Researcher: The site's most distinctive residue is a cysteine set between a proline and a glycine in a short loop. It belongs to a DUF951 domain-containing protein from a Clostridiales bacterium, and the binder is an antibody Fv.

The target sequence is: MPLPLSVGEKVKMKKKHPCGGDVFTLQRVGADIRASCDTCGSHIRMPRRDFEKRIKKIEGAEVNSSPDRGKELEKGAD

The starting design is: VH: EVKLVESGPELKKPGETVKISCKASGFIFTDYTMNWVKQAPGKGLKWMGWINTFNGKLTYADDFKGRFAFSLETSASTAYLQINNLKNEDTATYFCARMELDETPKDYWGQGTTLTVSS VL: DIVMTQAPATLSVTPGDRVSLSCRASQSVSNVLYWYQQKSHESPRLLLKYASTLASGIPSRFSGSGSGSDFTLTINSVEPEDVGMYYCQNLRGSPRTFGGGTKLEIK

Computed backbone of the complex, before any changes:
């Protein structure tokens, strides 16, 4: 049974991104997952099955807003 | 072909505002984070920060917190750098760039926008 | 902030020389370090990803080594077209700090 994953959710991963960050925001959810690292902004892409195995915790979704205005990362979210 | 094309040279006076554009083509704009880099005349490269083009999340390097603002026009595949209350030390070339931490074998940089701030 | 220190500031060489450029980080950056070349009046060009992985279109005379806090860019046999500035950049976390650069010039 696949995990319920949605675009915009934050996911803490078991393995860190090369930049040292471990929290990712989902951008595309399908047979493949595309997500961006909250620490460095870089993207990862992998098959959904592999992504699900690496999830440590689903941390909820952010309130959606237009990306055009930009939003500085909160202190402590690092 | 992946391209980042920046707006043309700017000549400004202290206290004014400038908005530099970086138009992307040849890739899905919202798939890649945009970085900004400053290079003052005769000086090295200084990373200013990045903006996530999908969700608008961004980080500024400490020296660029305050007068500097990154924004997007996602419908036009364009990233913007705005500098308010311009100062003489803002005189520099400003680059936009894709700097992905992945396995892609090449980077992509804009051609640079030269900003001159003088009285 | 992680400080990236490059040495020497200027390197004057003869074509055919083997040269090494140093980049040192004030804290470990693992292997998350990129090298760039910038020729006069041009945008930077990626030479190496992850300390040692050659970027597309870069001649094999360029190589990189190191991990943690000490990194080296080596040009095995310098060519005249290699003149320019060389920068290392930390991409581990934030900020993505550049080194001060090394100028390579031909005697």
């Amino acid at each position: 049974m696949p995990l319920p994953l949605s675009v915009g959710e934050k996911v803490k991963m078991k393995k860190k991104h090369p930049c040292g960050g471990d929290v990712f925001t989902l951008q595309r959810v399908g047979a493949d997952i595309r997500a961006s690292c909250d620490t460095c902004g870089s993207h990862i892409r992998m098959p959904r099955r592999d992504f699900e195995k690496r999830i440590k915790k689903i941390e909820g979704a952010e309130v959606n807003s237009s990306p055009d205005r930009g939003k500085e990362l909160e202190k402590g979210a690092d | 072909e992946v391209k980042l094309v920046e707006s043309g040279p700017e000549l400004k006076k202290p206290g004014e505002t400038v908005k530099i554009s970086c138009k992307a083509s040849g890739f899905i704009f919202t798939d890649y984070t945009m970085n900004w880099v400053k290079q003052a005349p005769g000086k090295g490269l200084k990373w200013m920060g990045w903006i996530n083009t999908f969700n608008g999340k961004l980080t500024y390097a400490d020296d660029f917190k305050g007068r500097f603002a990154f924004s997007l026009e996602t419908s036009a595949s364009t990233a913007y750098l705005q500098i308010n209350n311009l100062k003489n030390e803002d005189t520099a070339t400003y680059f936009c760039a894709r700097m992905e931490l992945d396995e892609t074998p090449k980077d992509y940089w804009g051609q640079g926008t030269t900003l001159t701030v003088s009285s | 902030d992680i400080v990236m220190t490059q040495a020497p500031a200027t390197l004057s060489v003869t074509p055919g020389d083997r040269v090494s450029l140093s980049c040192r980080a004030s804290q470990s950056v693992s292997n998350v370090l990129y090298w760039y070349q910038q020729k006069s009046h041009e945008s930077p060009r990626l030479l190496l990803k992850y300390a040692s992985t050659l970027a597309s279109g870069i001649p094999s005379r360029f190589s990189g080594s190191g991990s943690g806090s000490d990194f080296t860019l080596t040009i095995n046999s310098v060519e005249p077209e290699d003149v320019g500035m060389y920068y290392c950049q930390n991409l581990r976390g934030s900020p993505r700090t550049f080194g001060g650069g090394t100028k390579l010039e031909i005697k």

Modeller: That cysteine is target C19, and a second loop carries C40. All structures and binding outcomes here are computed, not measured. HC and LC mark the binder's heavy and light chains, each numbered sequentially.

Researcher: The first trial has HC substitutions D to F at position 31, F to V at 54 and L to P at 58. Is this variant a stronger or weaker binder than the starting design?

Modeller: Neither, it is predicted to be about on par. In CDR-H1, F31 gives up salt bridges to target R28 and R34 but lies against R34 and H43. In CDR-H2, V54 loses the ring's contact with target V7, and P58, lacking an amide hydrogen, loses backbone bonds to target K71 and L73. The pose shifts, so gains and losses may cancel. The start remains the current lead.

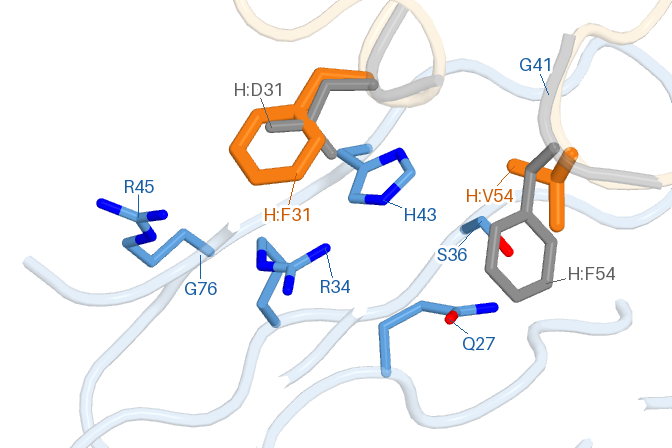
HC D to F at 31 and F to V at 54 near target Q27, R34 and H43, with old side chains gray (overlaid on the new pose), new ones orange and target residues blue. In every panel, a dashed line is a polar contact in that particular model; the text follows the consensus of the predictions, so the two can differ.

Researcher: Suppose we introduce Y to R at HC position 32 and R to N at LC position 92. What happens to binding?

Modeller: It probably weakens greatly. HC Y32 grazes target R34 and H43, while LC R92, in CDR-L3, rests on target C19. Arginine beside R34 could be repelled, but the variant has no reliable docking to check that against.

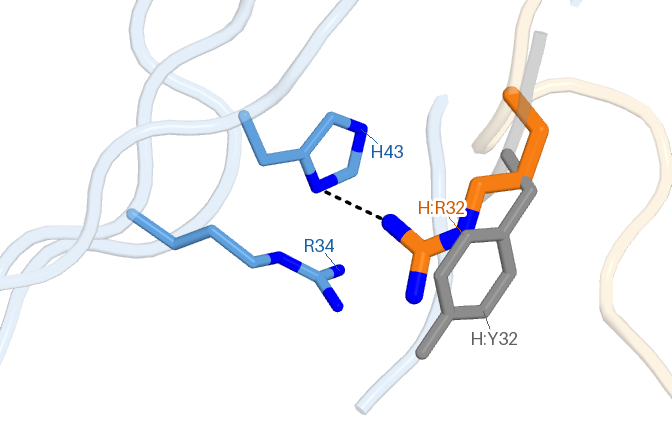
HC Y to R at 32, with target R34 and H43.

Researcher: Is binding impaired by HC D to G at position 31 with T to D at 33?

Modeller: Yes, severely, the prediction says. Glycine cannot form HC D31's salt bridges, and aspartate puts a charge where HC T33 sits snugly against target G41, bonding to its backbone. Either could be costly, and the new placement is too uncertain to say which.

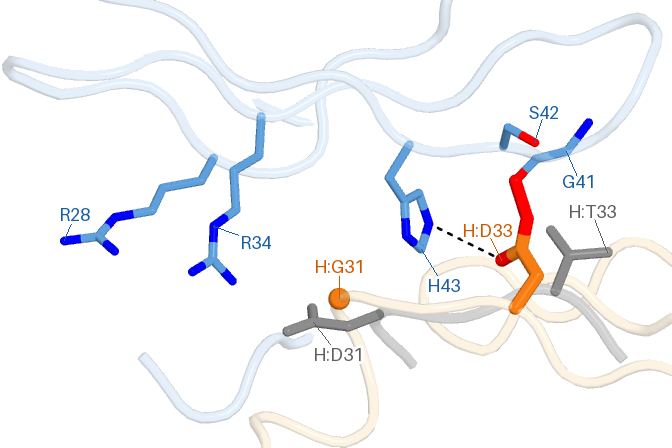
HC D to G at 31 and T to D at 33, with target R28, R34 and G41.

Researcher: Does G to R at LC position 93 weaken binding?

Modeller: No, predicted binding looks unaffected. LC G93 makes a backbone hydrogen bond with target C19, whereas arginine finds no lasting partner. Neighbouring LC R92 now bonds to the C19 backbone and LC Y50 meets target P18, which may compensate. The substitution is not kept.

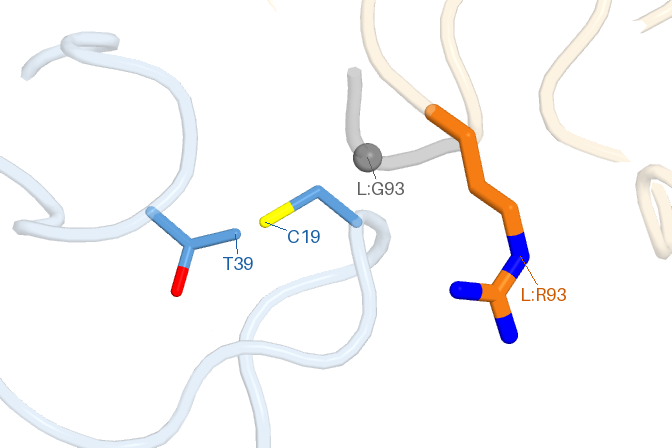
LC G to R at 93, with target C19 and T39.

Researcher: With I to A at HC position 51, is the binder stronger or weaker than the current lead?

Modeller: Weaker, as modelled. HC I51 only brushes target G70, yet with alanine the pose moves, and HC W50 and G56 lose hold of target L73 and K71 respectively. I infer that isoleucine's bulk supports CDR-H2.

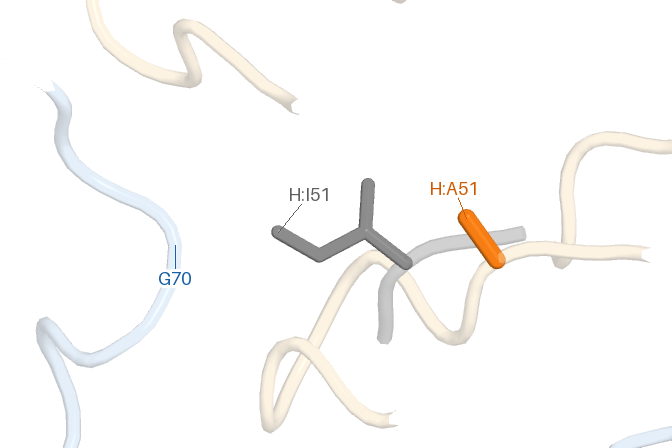
HC I to A at 51, with target G70.

Researcher: Suppose HC takes D to E at position 31 and Y to D at 32, and LC takes R to Q at 92. What then?

Modeller: Binding is expected to weaken. Acids look well suited to target R28 and R34, but glutamate reaches farther than HC D31, and both the tyrosine ring and the arginine against target C19 go. No trustworthy pose emerges, so the cause stays open.

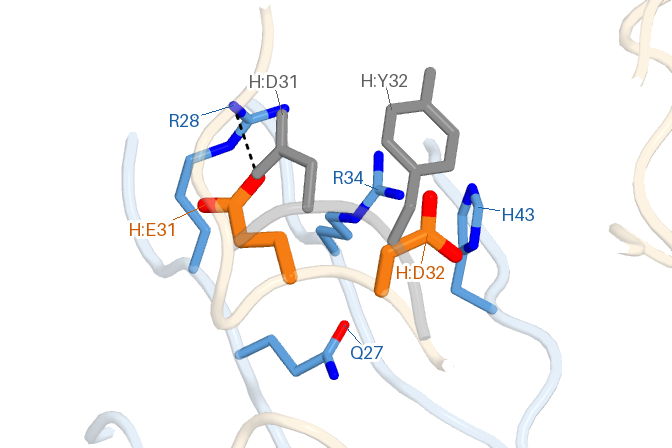
HC D to E at 31 and Y to D at 32, with target R28, R34 and H43.

Researcher: Is binding impaired by G to Q at HC position 56?

Modeller: Yes, it is predicted to suffer. The backbone bond from HC G56 to target K71 disappears, glutamine adds no stable contact, and HC W50 and K57 leave target L73. Glycine may allow a bend in CDR-H2 that glutamine resists.

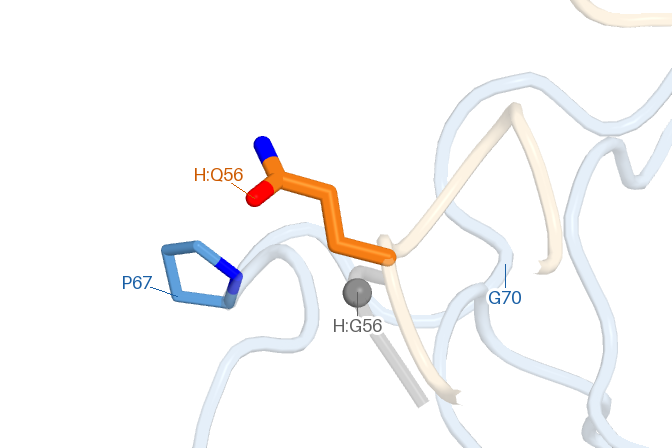
HC G to Q at 56, with target P67 and G70.

Researcher: Do HC T to R at position 53, HC L to I at 58 and LC L to H at 91 together weaken binding?

Modeller: Yes, by prediction they do. HC I58 touches target P67 instead of lying along G70 to E72 as leucine does. HC R53 finds no partner where threonine skims P67, and LC H91 stays at the fringe of target C19. The pose shifts and HC N52 loses its hydrogen bond to target S36, but no single substitution can be blamed.

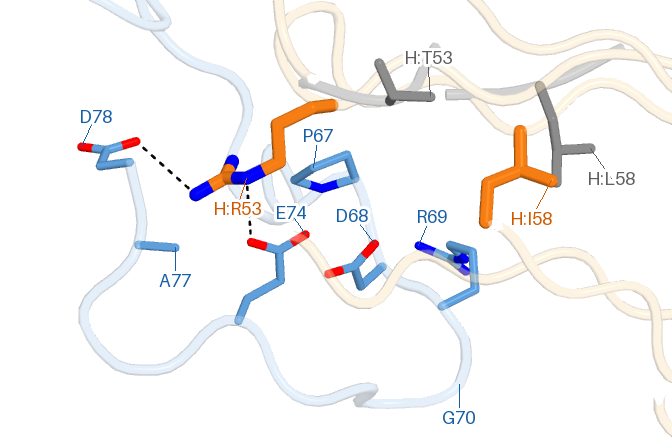
HC L to I at 58 and T to R at 53, with target P67, R69 and G70.

Researcher: Is HC F to D at position 54 with L to M at 101 stronger or weaker than the current lead?

Modeller: Much weaker in the prediction. HC F54 covers target V7 and Q27, a surface that a charged aspartate probably suits poorly. HC L101, in CDR-H3, nestles among target H17, C19 and C40, where unbranched methionine may fit differently. The variant has no dependable pose to test either idea.

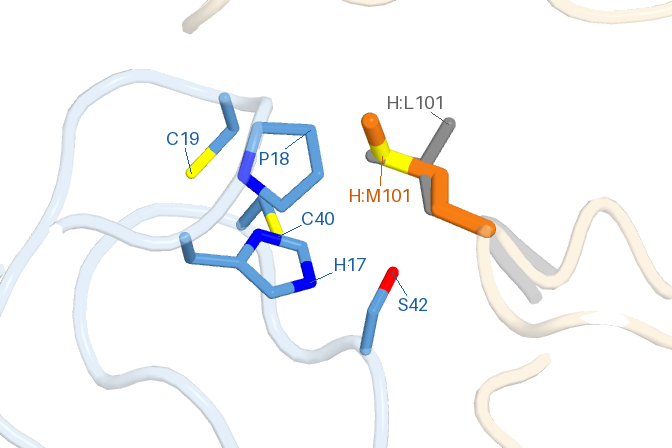
HC L to M at 101, with target H17, C19 and C40.

Researcher: Suppose we combine HC Y to Q at position 32, HC E to I at 100 and LC G to Y at 93. How does binding respond?

Modeller: It likely falls sharply. HC Y32 and E100 both border target H43, and isoleucine offers it no polar group. LC Y93 adds bulk beside target C19, although arginine is tolerated there. With the docking uncertain, these contacts don't settle the cause.

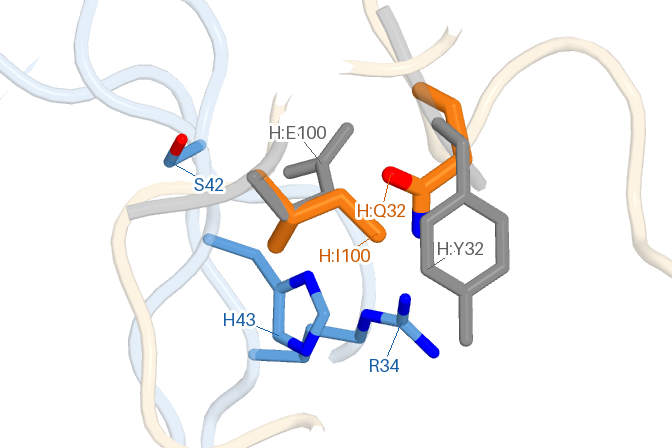
HC Y to Q at 32 and E to I at 100, with target R34, S42 and H43.

Researcher: Is binding impaired by HC T to P at position 33, HC L to S at 101 and LC R to K at 96?

Modeller: Yes, heavily, as computed, and no convincing pose remains. Proline removes the hydroxyl beside target G41, serine removes leucine's cover over the cysteines, and lysine may not reproduce arginine's hydrogen bonds to target C40 and S42. All affect the same target loop, so their costs cannot be separated.

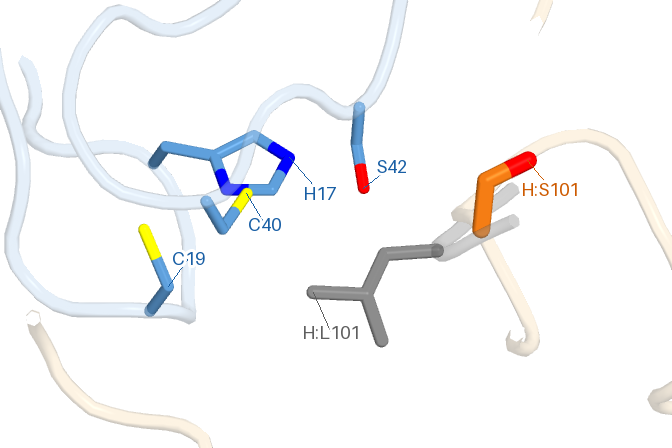
HC L to S at 101, with target H17, C19, C40 and S42.

Researcher: Does K to Q at HC position 57, with R to G at LC position 92, weaken binding?

Modeller: No, it strengthens predicted binding. HC K57 forms a salt bridge with target E62 but sits near the like-charged target K10. Glutamine hydrogen-bonds to E62 and still touches L73, plausibly without that repulsion. LC G92 only skims target C19. Elsewhere HC E100 gains a hydrogen bond to target H43 and HC K65 pairs with target E72, while HC D31 loses its bridge to R34. The substitutions share the credit, and both enter the current lead.

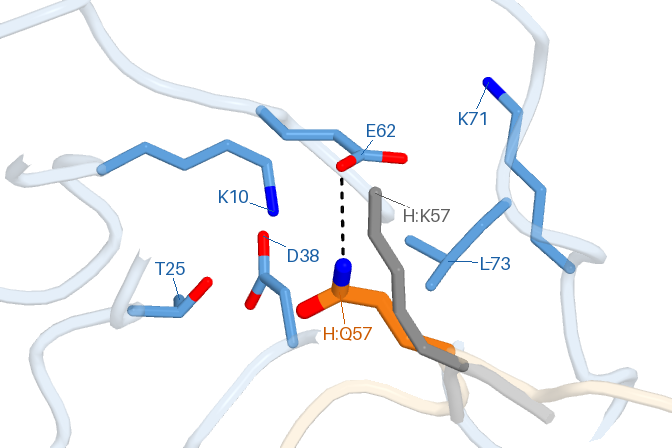
HC K to Q at 57, with target K10, E62 and L73.

Researcher: Is the variant with T to S at HC position 33 stronger or weaker than that lead?

Modeller: Stronger, the prediction says. Serine keeps threonine's contact with target G41 and the hydrogen bond to its backbone, and the salt bridge from HC D31 to target R34 returns. Shedding a methyl may let CDR-H1 settle more comfortably. This substitution joins the current lead.

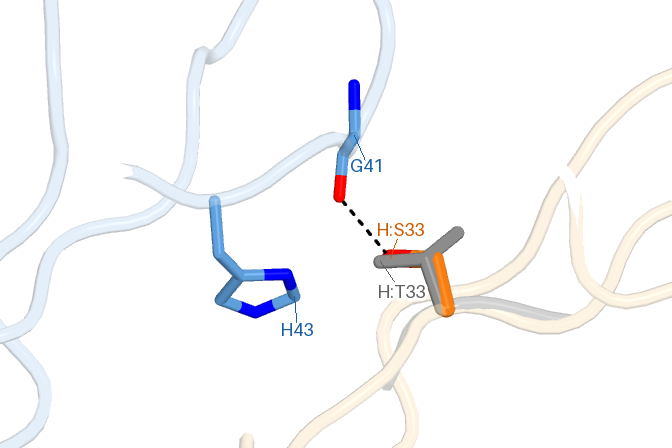
HC T to S at 33, with target G41 and H43.

Researcher: Suppose L to M goes in at LC position 91. What happens?

Modeller: Probably little change in binding. Both side chains are nonpolar and only graze target C19, so leucine stays.

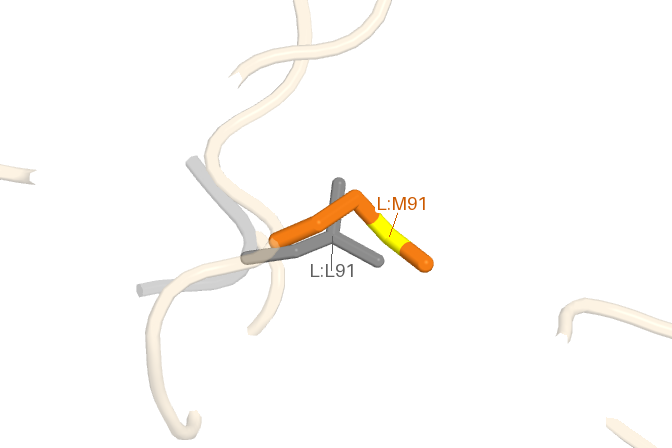
LC L to M at 91, with no target residue near enough to draw.

Researcher: Is binding impaired by HC Y to R at position 32 with LC S to D at 94?

Modeller: Yes, in the model. LC D94 gains a salt bridge to target K75, where serine merely brushes T39. But HC R32 sits near the positive target R34, and HC E100 loses its hold on target S42 and H43. Those costs seem to outweigh the new bridge.

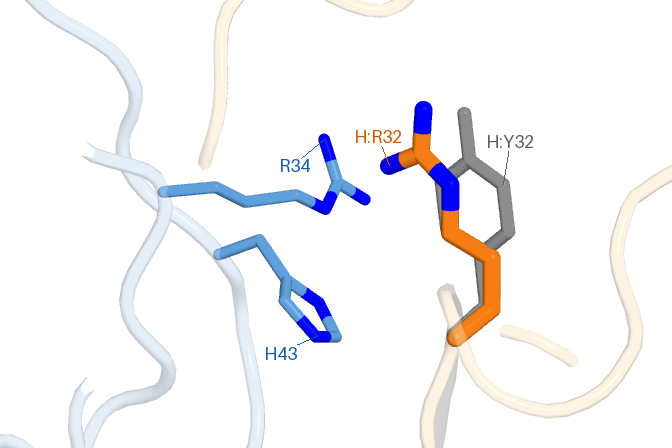
HC Y to R at 32, with target R34 and H43.

Researcher: Do HC S to T at position 33, N to L at 55 and L to M at 101 weaken binding?

Modeller: Yes, drastically, by prediction. T33 still bonds to target G41 but restores the less favoured threonine. L55 trades a hydrogen bond with target N64 for contact with T25 and S36. M101 touches target P18 instead of H17, C19 and S42. The pose moves and HC W50 leaves target D38 and T39, so the new nonpolar contacts apparently fail to repay the losses.

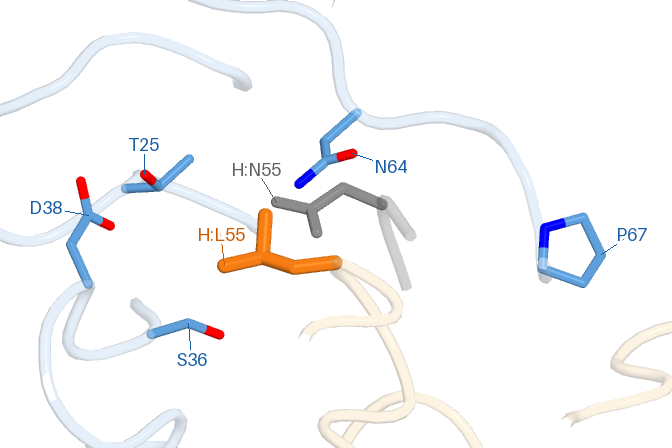
HC N to L at 55, with target T25, S36 and N64.

Researcher: Take HC T to D at position 104, LC L to V at 33 and LC R to F at 96. Stronger or weaker than the current lead?

Modeller: Stronger, as computed. LC R96 hydrogen-bonds to target C40 and S42, whereas phenylalanine lies against C19, T39 and C40, and a ring plausibly suits those sulfur-bearing side chains. HC E100 also presses against target H43, though HC D31 loses its R34 bridge again. The other substituted positions make no persistent target contact before or after, but could act indirectly. All three are carried forward.

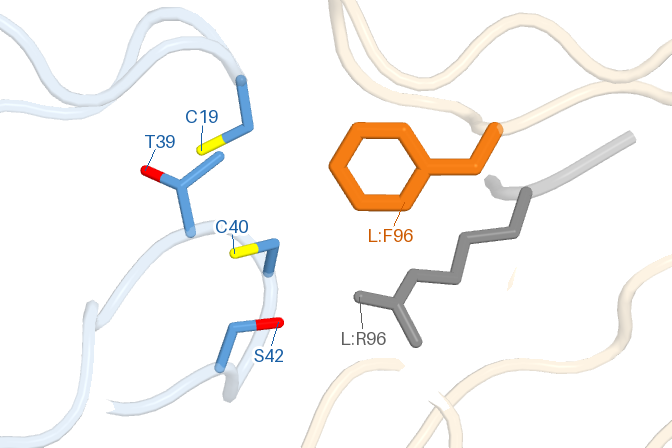
LC R to F at 96, with target C19, T39, C40 and S42.

Researcher: Suppose we introduce L to F at LC position 91. What happens to binding?

Modeller: Little change is predicted. The ring, like leucine, stays at the edge of target P18 and C19. HC E103 picks up contact with target H43 to no evident benefit, and leucine stays.

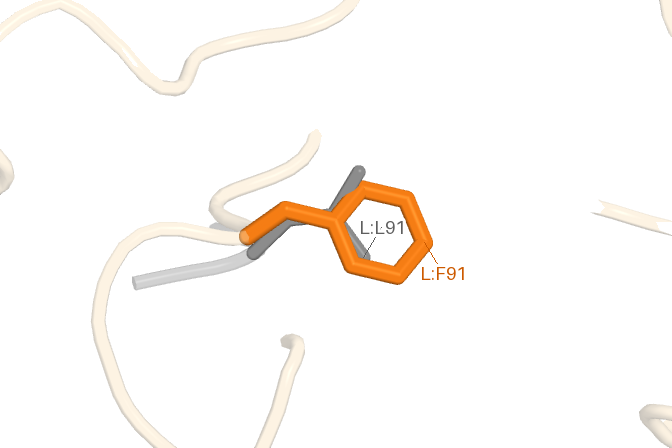
LC L to F at 91, with no target residue within drawing range.

Researcher: Which design is best overall?

Modeller: The one with HC S33, Q57 and D104 and LC V33, G92 and F96. It is predicted to bind far better than the start, with a confidently modelled interface.

Its sequence is: VH: EVKLVESGPELKKPGETVKISCKASGFIFTDYSMNWVKQAPGKGLKWMGWINTFNGQLTYADDFKGRFAFSLETSASTAYLQINNLKNEDTATYFCARMELDEDPKDYWGQGTTLTVSS VL: DIVMTQAPATLSVTPGDRVSLSCRASQSVSNVVYWYQQKSHESPRLLLKYASTLASGIPSRFSGSGSGSDFTLTINSVEPEDVGMYYCQNLGGSPFTFGGGTKLEIK

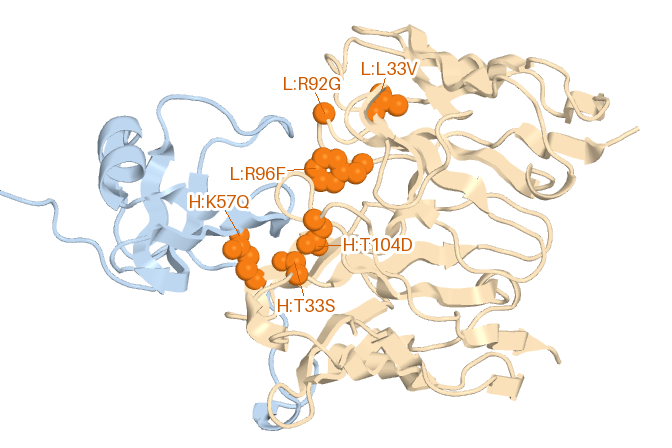
The final complex, with the target pale blue, the binder pale orange and side chains that differ from the start as orange spheres.

Researcher: What does this target want from a binder?

Modeller: The predictions favor nonpolar cover over its cysteine loops: HC L101 and LC F96 on C19 and C40, HC W50 along D38 to G41, and LC V32 and Y50 on P18. HC F54 covers target V7 and Q27.

Around that cover they favor polar partners: a small hydroxyl at HC 33 for target G41, HC N52 for S36, and acids at HC 31, 100, 102 and 103 for target R28, H43, H17 and R34 respectively. Neutral glutamine appears to suit HC 57, near target K10. LC 91 accepts other large nonpolar residues without gain.

They disfavor alanine at HC 51 and glutamine at HC 56. Every variant replacing HC Y32 or L101 also fares worse, though always alongside other substitutions, so the cautious choice is to keep both and avoid positive charge beside target R34.